Q: The site on this HMA domain-containing protein mixes acidic side chains with lysines, polar groups and a little hydrophobic surface. How can a nanobody offset the cost of stripping water from so many polar atoms? Here are the sequences, numbered sequentially rather than by an antibody scheme.

Target: MLSFLKKSKSANNEIIKLKISGMHCNSCSLNIENELEDLPGVVEANVHYAKSEATINFDPEKVKPAKIKSVIEKLGYQV

Starting nanobody: QVQLQESGGGLVQPGGSLRLSCAASGTSYYIDRGGWYRQAPGKERELVASIHSDGTTNYAESVEGRFTISRDNVKNTLYLQMNSLKPEDTAMYYCRDRETKSWGQGTQVTVSS

Predicted structure:
Amino acid sequence: MLSFLKKSKSANNEIIKLKISGMHCNSCSLNIENELEDLPGVVEANVHYAKSEATINFDPEKVKPAKIKSVIEKLGYQV
Amino acid sequence: QVQLQESGGGLVQPGGSLRLSCAASGTSYYIDRGGWYRQAPGKERELVASIHSDGTTNYAESVEGRFTISRDNVKNTLYLQMNSLKPEDTAMYYCRDRETKSWGQGTQVTVSS
Repeated sequence: MLSFLKKSKSANNEIIKLKISGMHCNSCSLNIENELEDLPGVVEANVHYAKSEATINFDPEKVKPAKIKSVIEKLGYQV
Repeated sequence: QVQLQESGGGLVQPGGSLRLSCAASGTSYYIDRGGWYRQAPGKERELVASIHSDGTTNYAESVEGRFTISRDNVKNTLYLQMNSLKPEDTAMYYCRDRETKSWGQGTQVTVSS
């Protein structure tokens, strides 16, 4: 069982950048980040408030960009 | 199995400082992606600071400029330096290893005059 090692980073991960409209404060970016980090298939989400961008590292076998965008839109932001 | 233990909480006057520590043990040897959360009585747990794999950090607006998250990979410890504390910062503070999604047990911070 390998679940207790710092897990191998999958060689098949992909990175996308999404422009996000509607962020008005650092707390907005933190909320998006927290929700994306809990989405199955997302390896890491870094939401850059000043650039209005999110950089998302994800496993394409587990989640698609459309789902990632959907999560952000459900929080009330535009991608 | 990773285990997280917070320390450094306590009672402090407004304007004071505390440094929270989160030591990780078990099979994980460092916290790469981490967060500090807090929960005041009757409220939901909220993320207040995060540190990413590349070392960049994000902060909730209510703590920006006052709190600093950092990590020490040699000691396998995540830190939260809390300056200029306000009564509104009173809460149970939890660390989280975001890779393993493990939580600590929490350490109480009370800011009272």

A: It needs to replace that water with well-placed hydrogen bonds and salt bridges. All structures and outcomes here are computed, not measured. Each candidate changes the nanobody and is compared with the reference, the best design so far.

Q: What happens with p.Thr27Tyr, p.Asp54Ala and p.Arg96Asn?

A: A large predicted loss. Thr27 in CDR1 has no lasting contact, and Asp54 in CDR2 only grazes target Asn46, but Arg96 in CDR3 forms a salt bridge with target Asp38. Neutral asparagine cannot keep that charge pair, a plausible cause, though the candidate has no reliable pose to inspect.

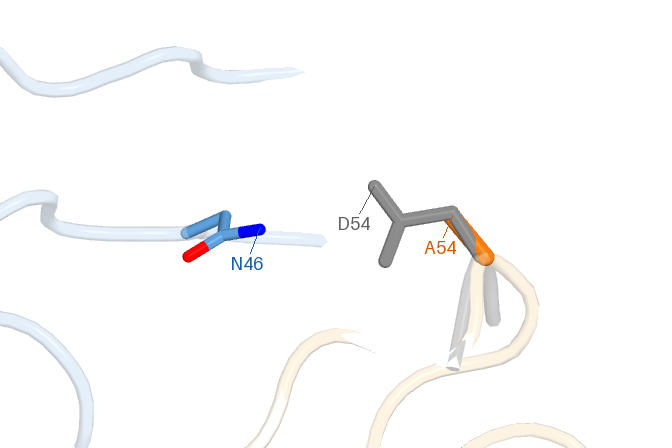
The p.Asp54Ala change near target Asn46, overlaid on the reference pose, with the old side chain gray, the new orange and target residues blue. Each close-up shows one of several predicted models, with close polar atoms joined by dashes; a bond that most other predictions lack is treated as absent in the text.

Q: And p.Ile31Phe with p.Tyr59Asp?

A: The pair is computed to be unfavorable. Ile31 in CDR1 brushes target Lys6, and Tyr59 in CDR2 brushes target Asn26 and Leu30. The new placement is uncertain, and such faint contacts do not explain the result.

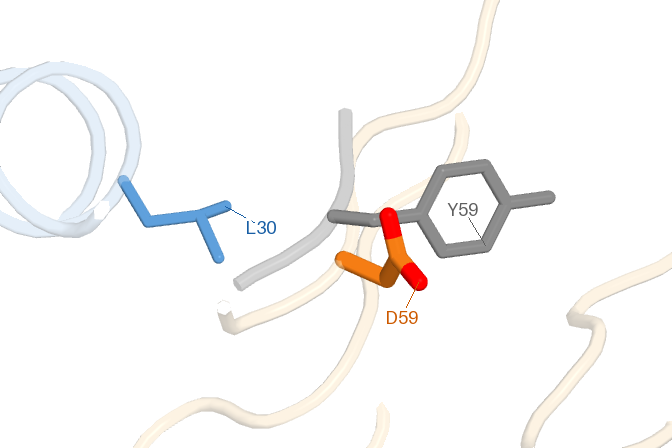
The p.Tyr59Asp change beside target Leu30.

Q: What about p.Tyr30Ala, p.Asp32His and p.Arg98Lys?

A: They are predicted to destabilize the complex greatly. In CDR1, Tyr30's backbone bonds to target Lys6, and Asp32 pairs with target Lys9. Arg98 in CDR3 lies against target Glu33 and Glu37, salt-bridging the former and hydrogen-bonding to target Asn34. Losing aspartate's charge or arginine's flat face may matter, but no dependable pose emerges.

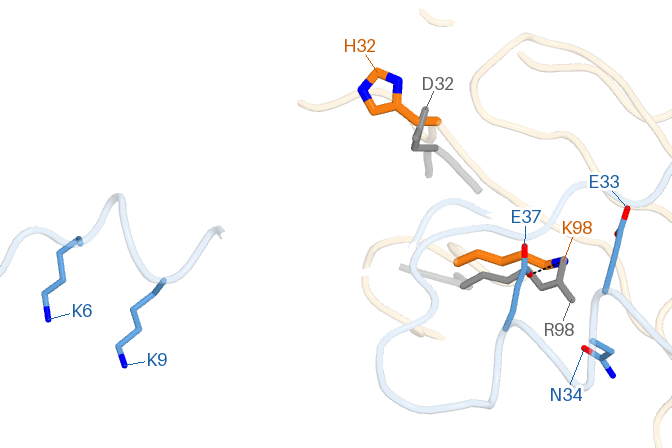
The p.Arg98Lys and p.Asp32His changes with target Lys6, Lys9, Glu33, Asn34 and Glu37.

Q: How do p.Ser53Lys and p.Glu99Thr fare?

A: This candidate is far inferior by the score. Ser53 in CDR2 hydrogen-bonds to target Glu44 through both backbone and side chain, while Glu99 in CDR3 skims target Lys6 and Lys7. The new contacts are unresolved, but lysine may be too long to replace that compact hydroxyl, despite its complementary charge.

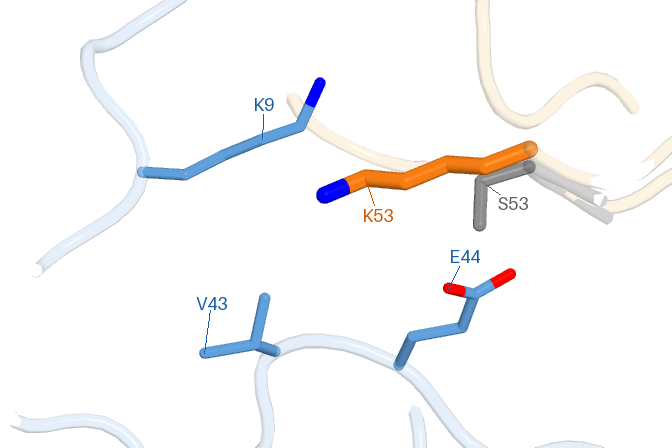
The p.Ser53Lys change near target Lys9, Val43 and Glu44, overlaid on the reference pose.

Q: Take p.Thr27Gly, p.Ile31Val and p.Arg96Pro.

A: A predicted loss, with no trustworthy pose. The first two positions make little or no contact. Proline removes the charge facing target Asp38 and restricts the backbone, either of which could contribute.

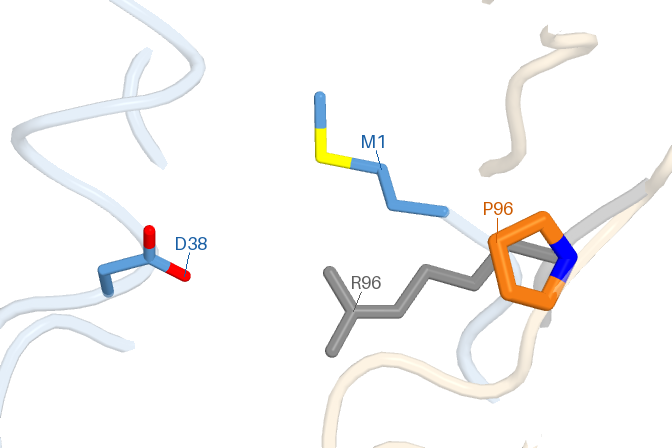
The p.Arg96Pro change with target Met1 and Asp38.

Q: What of p.Arg96Lys and p.Glu99Asn?

A: These are computed to be favorable, and both enter the reference. Lys96 keeps the salt bridge to target Asp38, while Asn99 gives up the faint contact with target Lys6 and Lys7. Keeping a cation at 96 seems useful, but the contacts do not reveal the source of the gain.

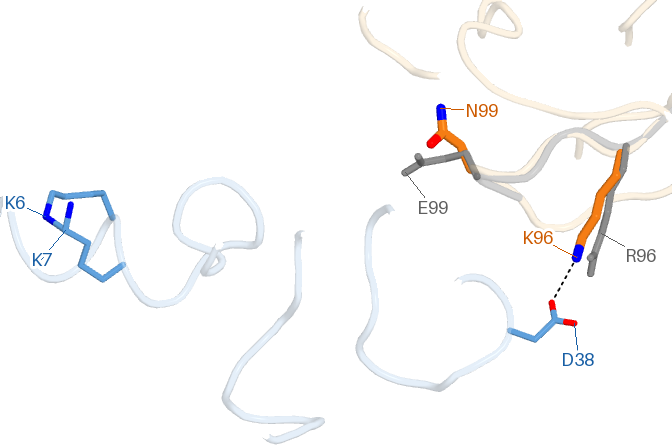
The p.Arg96Lys and p.Glu99Asn changes with target Lys6, Lys7 and Asp38.

Q: And p.Thr56His with p.Tyr59Leu?

A: Together they are predicted to stabilize the complex, so both carry forward. Thr56 in CDR2 hydrogen-bonds to target Asn46; His56 keeps that bond and also bonds to and rests against target His48. Leu59 stays peripheral. Elsewhere, packing against target Glu33 passes from binder His52 to framework Leu47. The imidazole's reach is an attractive explanation, though neither change is tested alone.

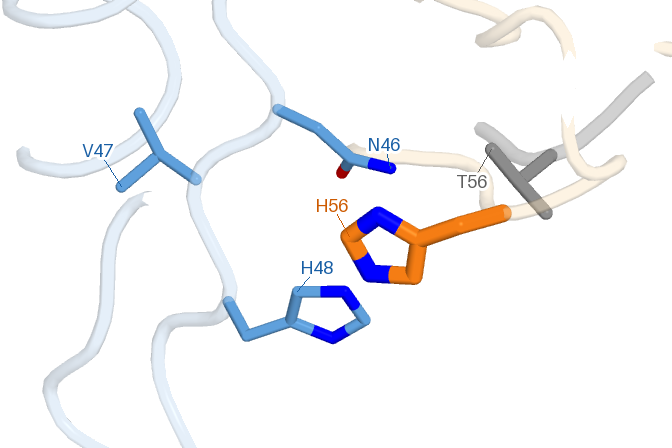
The p.Thr56His change with target Asn46, Val47 and His48.

Q: What comes of p.Arg33Asn and p.His52Asp?

A: A large predicted loss. Arg33 in CDR1 salt-bridges target Glu37, bonds to the backbone of target Val43 and lies against target Glu44. His52 in CDR2 bonds to target Glu33 and the Ala45 backbone, and touches target Asn46. No pose is secure, but removing a cation and adding an anion probably suits this acidic patch poorly.

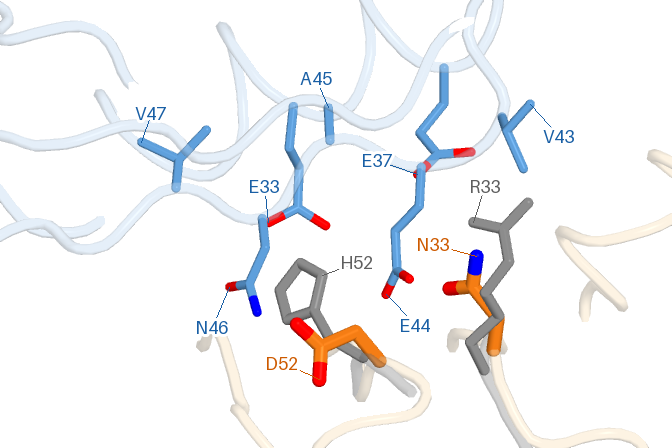
The p.His52Asp and p.Arg33Asn changes near target Glu33, Glu37 and Val43 through Val47, overlaid on the reference pose.

Q: How about p.Arg33His and p.Lys101His?

A: They are computed to be strongly unfavorable, and the placement is uncertain. Arg33 salt-bridges target Glu37, which Lys101 in CDR3 just reaches. Histidine is mostly neutral, so two charges near that glutamate go, perhaps without compensation in this setting.

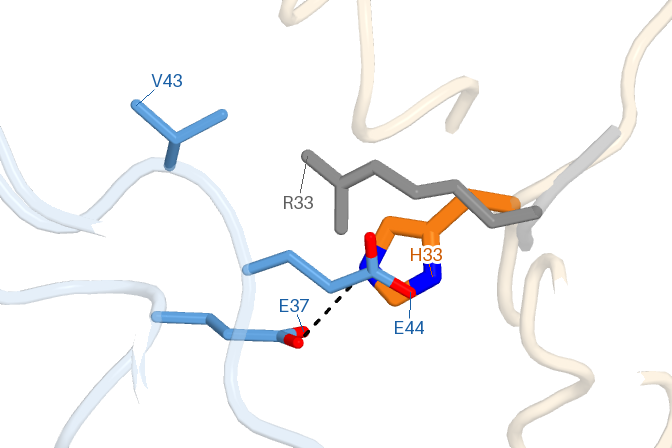
The p.Arg33His change with target Glu37, Val43 and Glu44.

Q: Consider p.Tyr29Thr, p.Asp54Ser and p.Lys101Arg.

A: The result is much inferior by the score. Tyr29 in CDR1 grazes target Lys6, and Asp54 now hydrogen-bonds to target Asn46. Serine may not reproduce that bond, while arginine retains the charge at 101. Without a credible pose, the cause stays open.

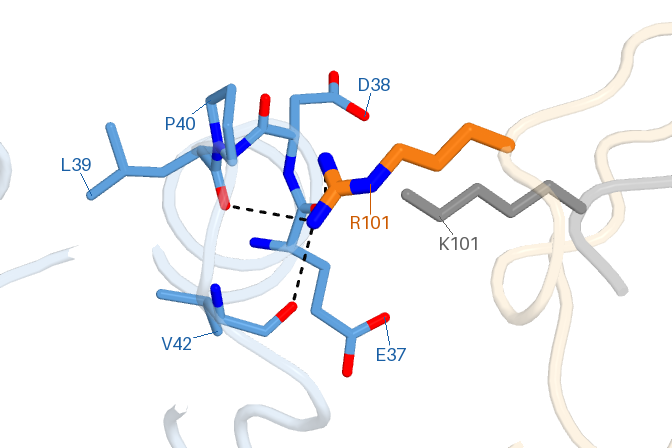
The p.Lys101Arg change with target Glu37, Asp38, Leu39, Pro40 and Val42.

Q: What about p.His56Ser, p.Leu59Tyr and p.Arg98His?

A: These are predicted to destabilize the complex severely. Position 59 regains its original residue, serine probably cannot span target Asn46 and His48, and histidine is unlikely to keep the salt bridge to target Glu33. The new contacts cannot be assigned.

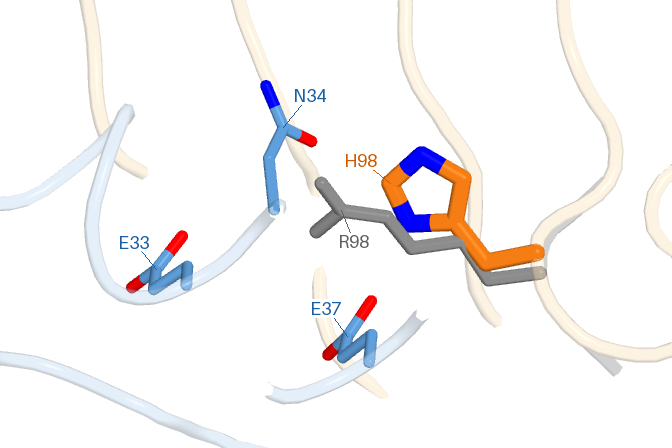
The p.Arg98His change with target Glu33, Asn34 and Glu37.

Q: And p.His52Ile, p.Asn58Tyr and p.Lys101Tyr?

A: A steep predicted loss, leaving the pose undetermined. Asn58 in CDR2 rests on target Leu30 and bonds to target Glu33 and the Val47 backbone. Tyrosine may crowd that spot, isoleucine cannot make His52's side-chain hydrogen bonds, and position 101 loses its charge near target Glu37.

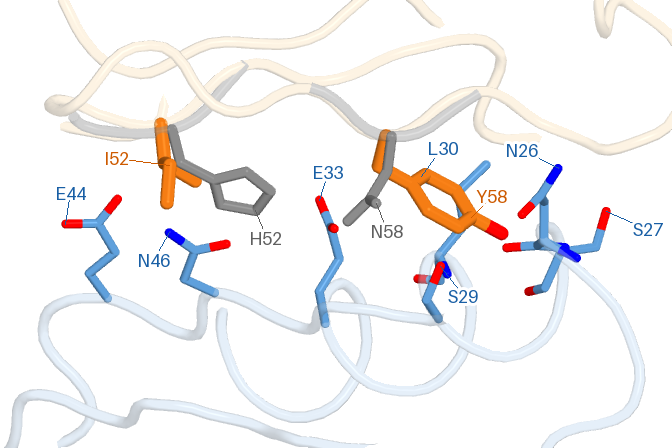
The p.Asn58Tyr and p.His52Ile changes near target Leu30, Glu33, Glu44 and Asn46, overlaid on the reference pose.

Q: How do p.Ser28Lys, p.Asp54Thr and p.His56Gln compare?

A: They are computed to be very unfavorable. Ser28 in CDR1 has no persistent partner, but Asp54 and His56 both bond to target Asn46. The replacements at 54 and 56 remain polar, so shape may matter, including the ring against target His48. No firm pose confirms this.

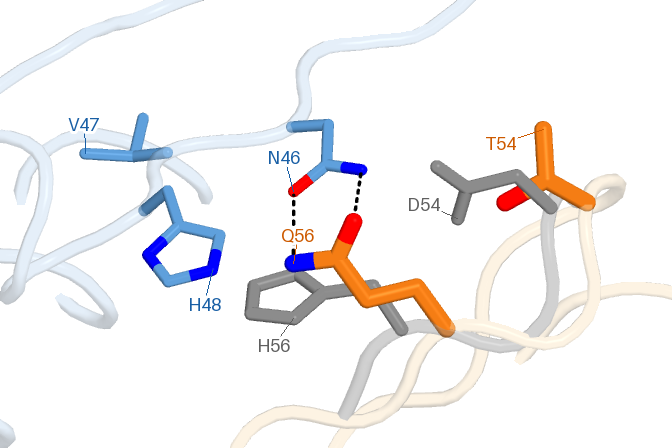
The p.His56Gln and p.Asp54Thr changes with target Asn46, Val47 and His48.

Q: Take p.Tyr29Phe, p.Arg33Gly and p.Arg98Leu.

A: This set is far inferior by the score, with no reliable placement. Position 29 loses a hydroxyl near target Lys6. Probably more important, both arginine salt bridges go, and neither glycine nor leucine offers a polar side chain to target Glu33 or Glu37.

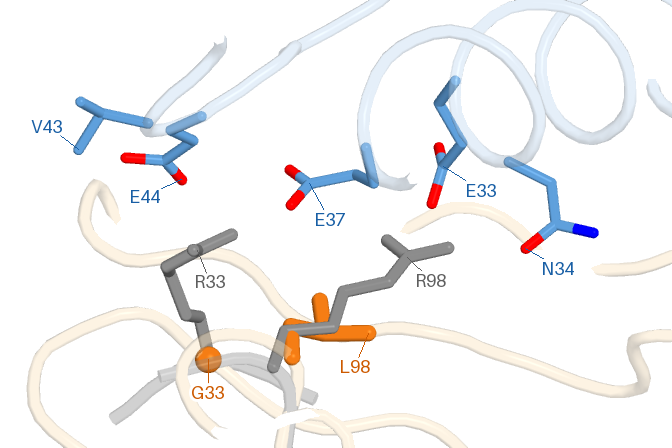
The p.Arg98Leu and p.Arg33Gly changes near target Glu33, Asn34, Glu37, Val43 and Glu44, overlaid on the reference pose.

Q: What happens with p.Arg33His, p.Arg98Trp and p.Lys101His?

A: A predicted gain, and all three join the reference. His33 replaces the salt bridge to target Glu37 with a hydrogen bond, keeping the contacts with target Val43 and Glu44. Trp98 gives up target Glu33 but lies against Glu37, and His101 rests on target Lys6. Packing against target Glu33 returns from binder Leu47 to His52.

The same two histidines fare badly with Arg98, so tryptophan makes the difference in this background. Its broad ring may cover the glutamate's carbon chain and steady the arrangement.

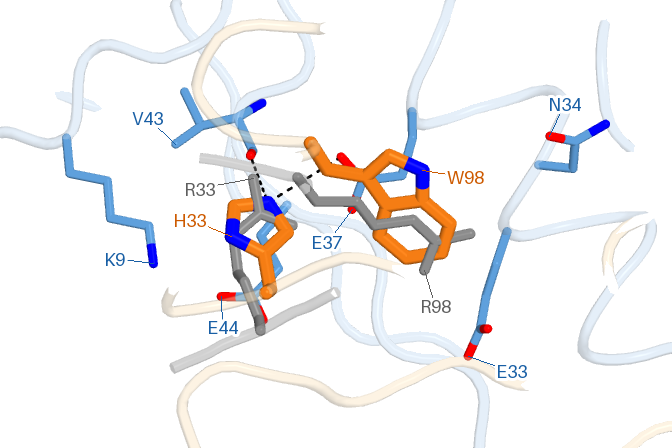
The p.Arg33His and p.Arg98Trp changes with target Lys9, Glu33, Asn34, Glu37, Val43 and Glu44.

Q: And p.Ser53Glu with p.His101Tyr?

A: They are predicted to destabilize the complex sharply. Glutamate replaces a hydroxyl bonded to target Glu44, inviting repulsion, and tyrosine enlarges the ring against target Lys6. With the pose unresolved, either could be responsible.

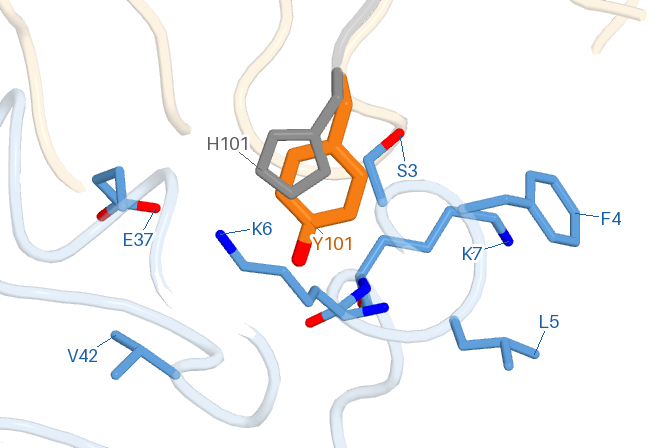
The p.His101Tyr change near target Lys6, Lys7 and Glu37, overlaid on the reference pose.

Q: Which design comes out best?

A: The one carrying p.Arg33His, p.Thr56His, p.Tyr59Leu, p.Arg96Lys, p.Arg98Trp, p.Glu99Asn and p.Lys101His. It is far superior to the start by the score, and its interface is predicted with confidence.

Its sequence: QVQLQESGGGLVQPGGSLRLSCAASGTSYYIDHGGWYRQAPGKERELVASIHSDGHTNLAESVEGRFTISRDNVKNTLYLQMNSLKPEDTAMYYCKDWNTHSWGQGTQVTVSS

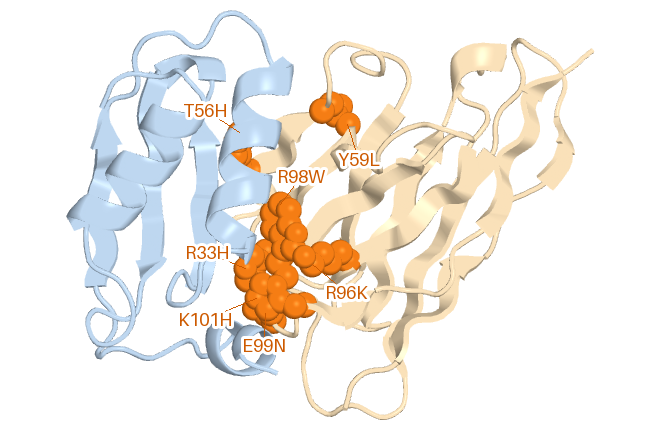
The whole final complex, with the target pale blue, the binder pale orange and side chains differing from the start as orange spheres.

Q: What does this target want from a binder?

A: The predictions favor a close-fitting polar CDR2: Ser50, His52 and Asn58 bonding to target Glu33, Ser53 to target Glu44, and Asp54 and His56 to target Asn46, with the His56 ring against target His48. Framework Tyr37 and Leu47 cover target Asn34, and Leu47 also meets target Leu30.

They also favor a cation at binder position 96 for target Asp38, and His33 with Trp98 around target Glu37. At the edge, binder Tyr29 and Asn99 rest against target Lys7, and His101 against target Lys6.

They discourage acids facing the target's glutamates, long side chains at 53, replacing the polar residues at 52 and 58 with hydrophobic ones, and installing the histidines at 33 and 101 without Trp98. These warnings are inferences, since every candidate combines several changes.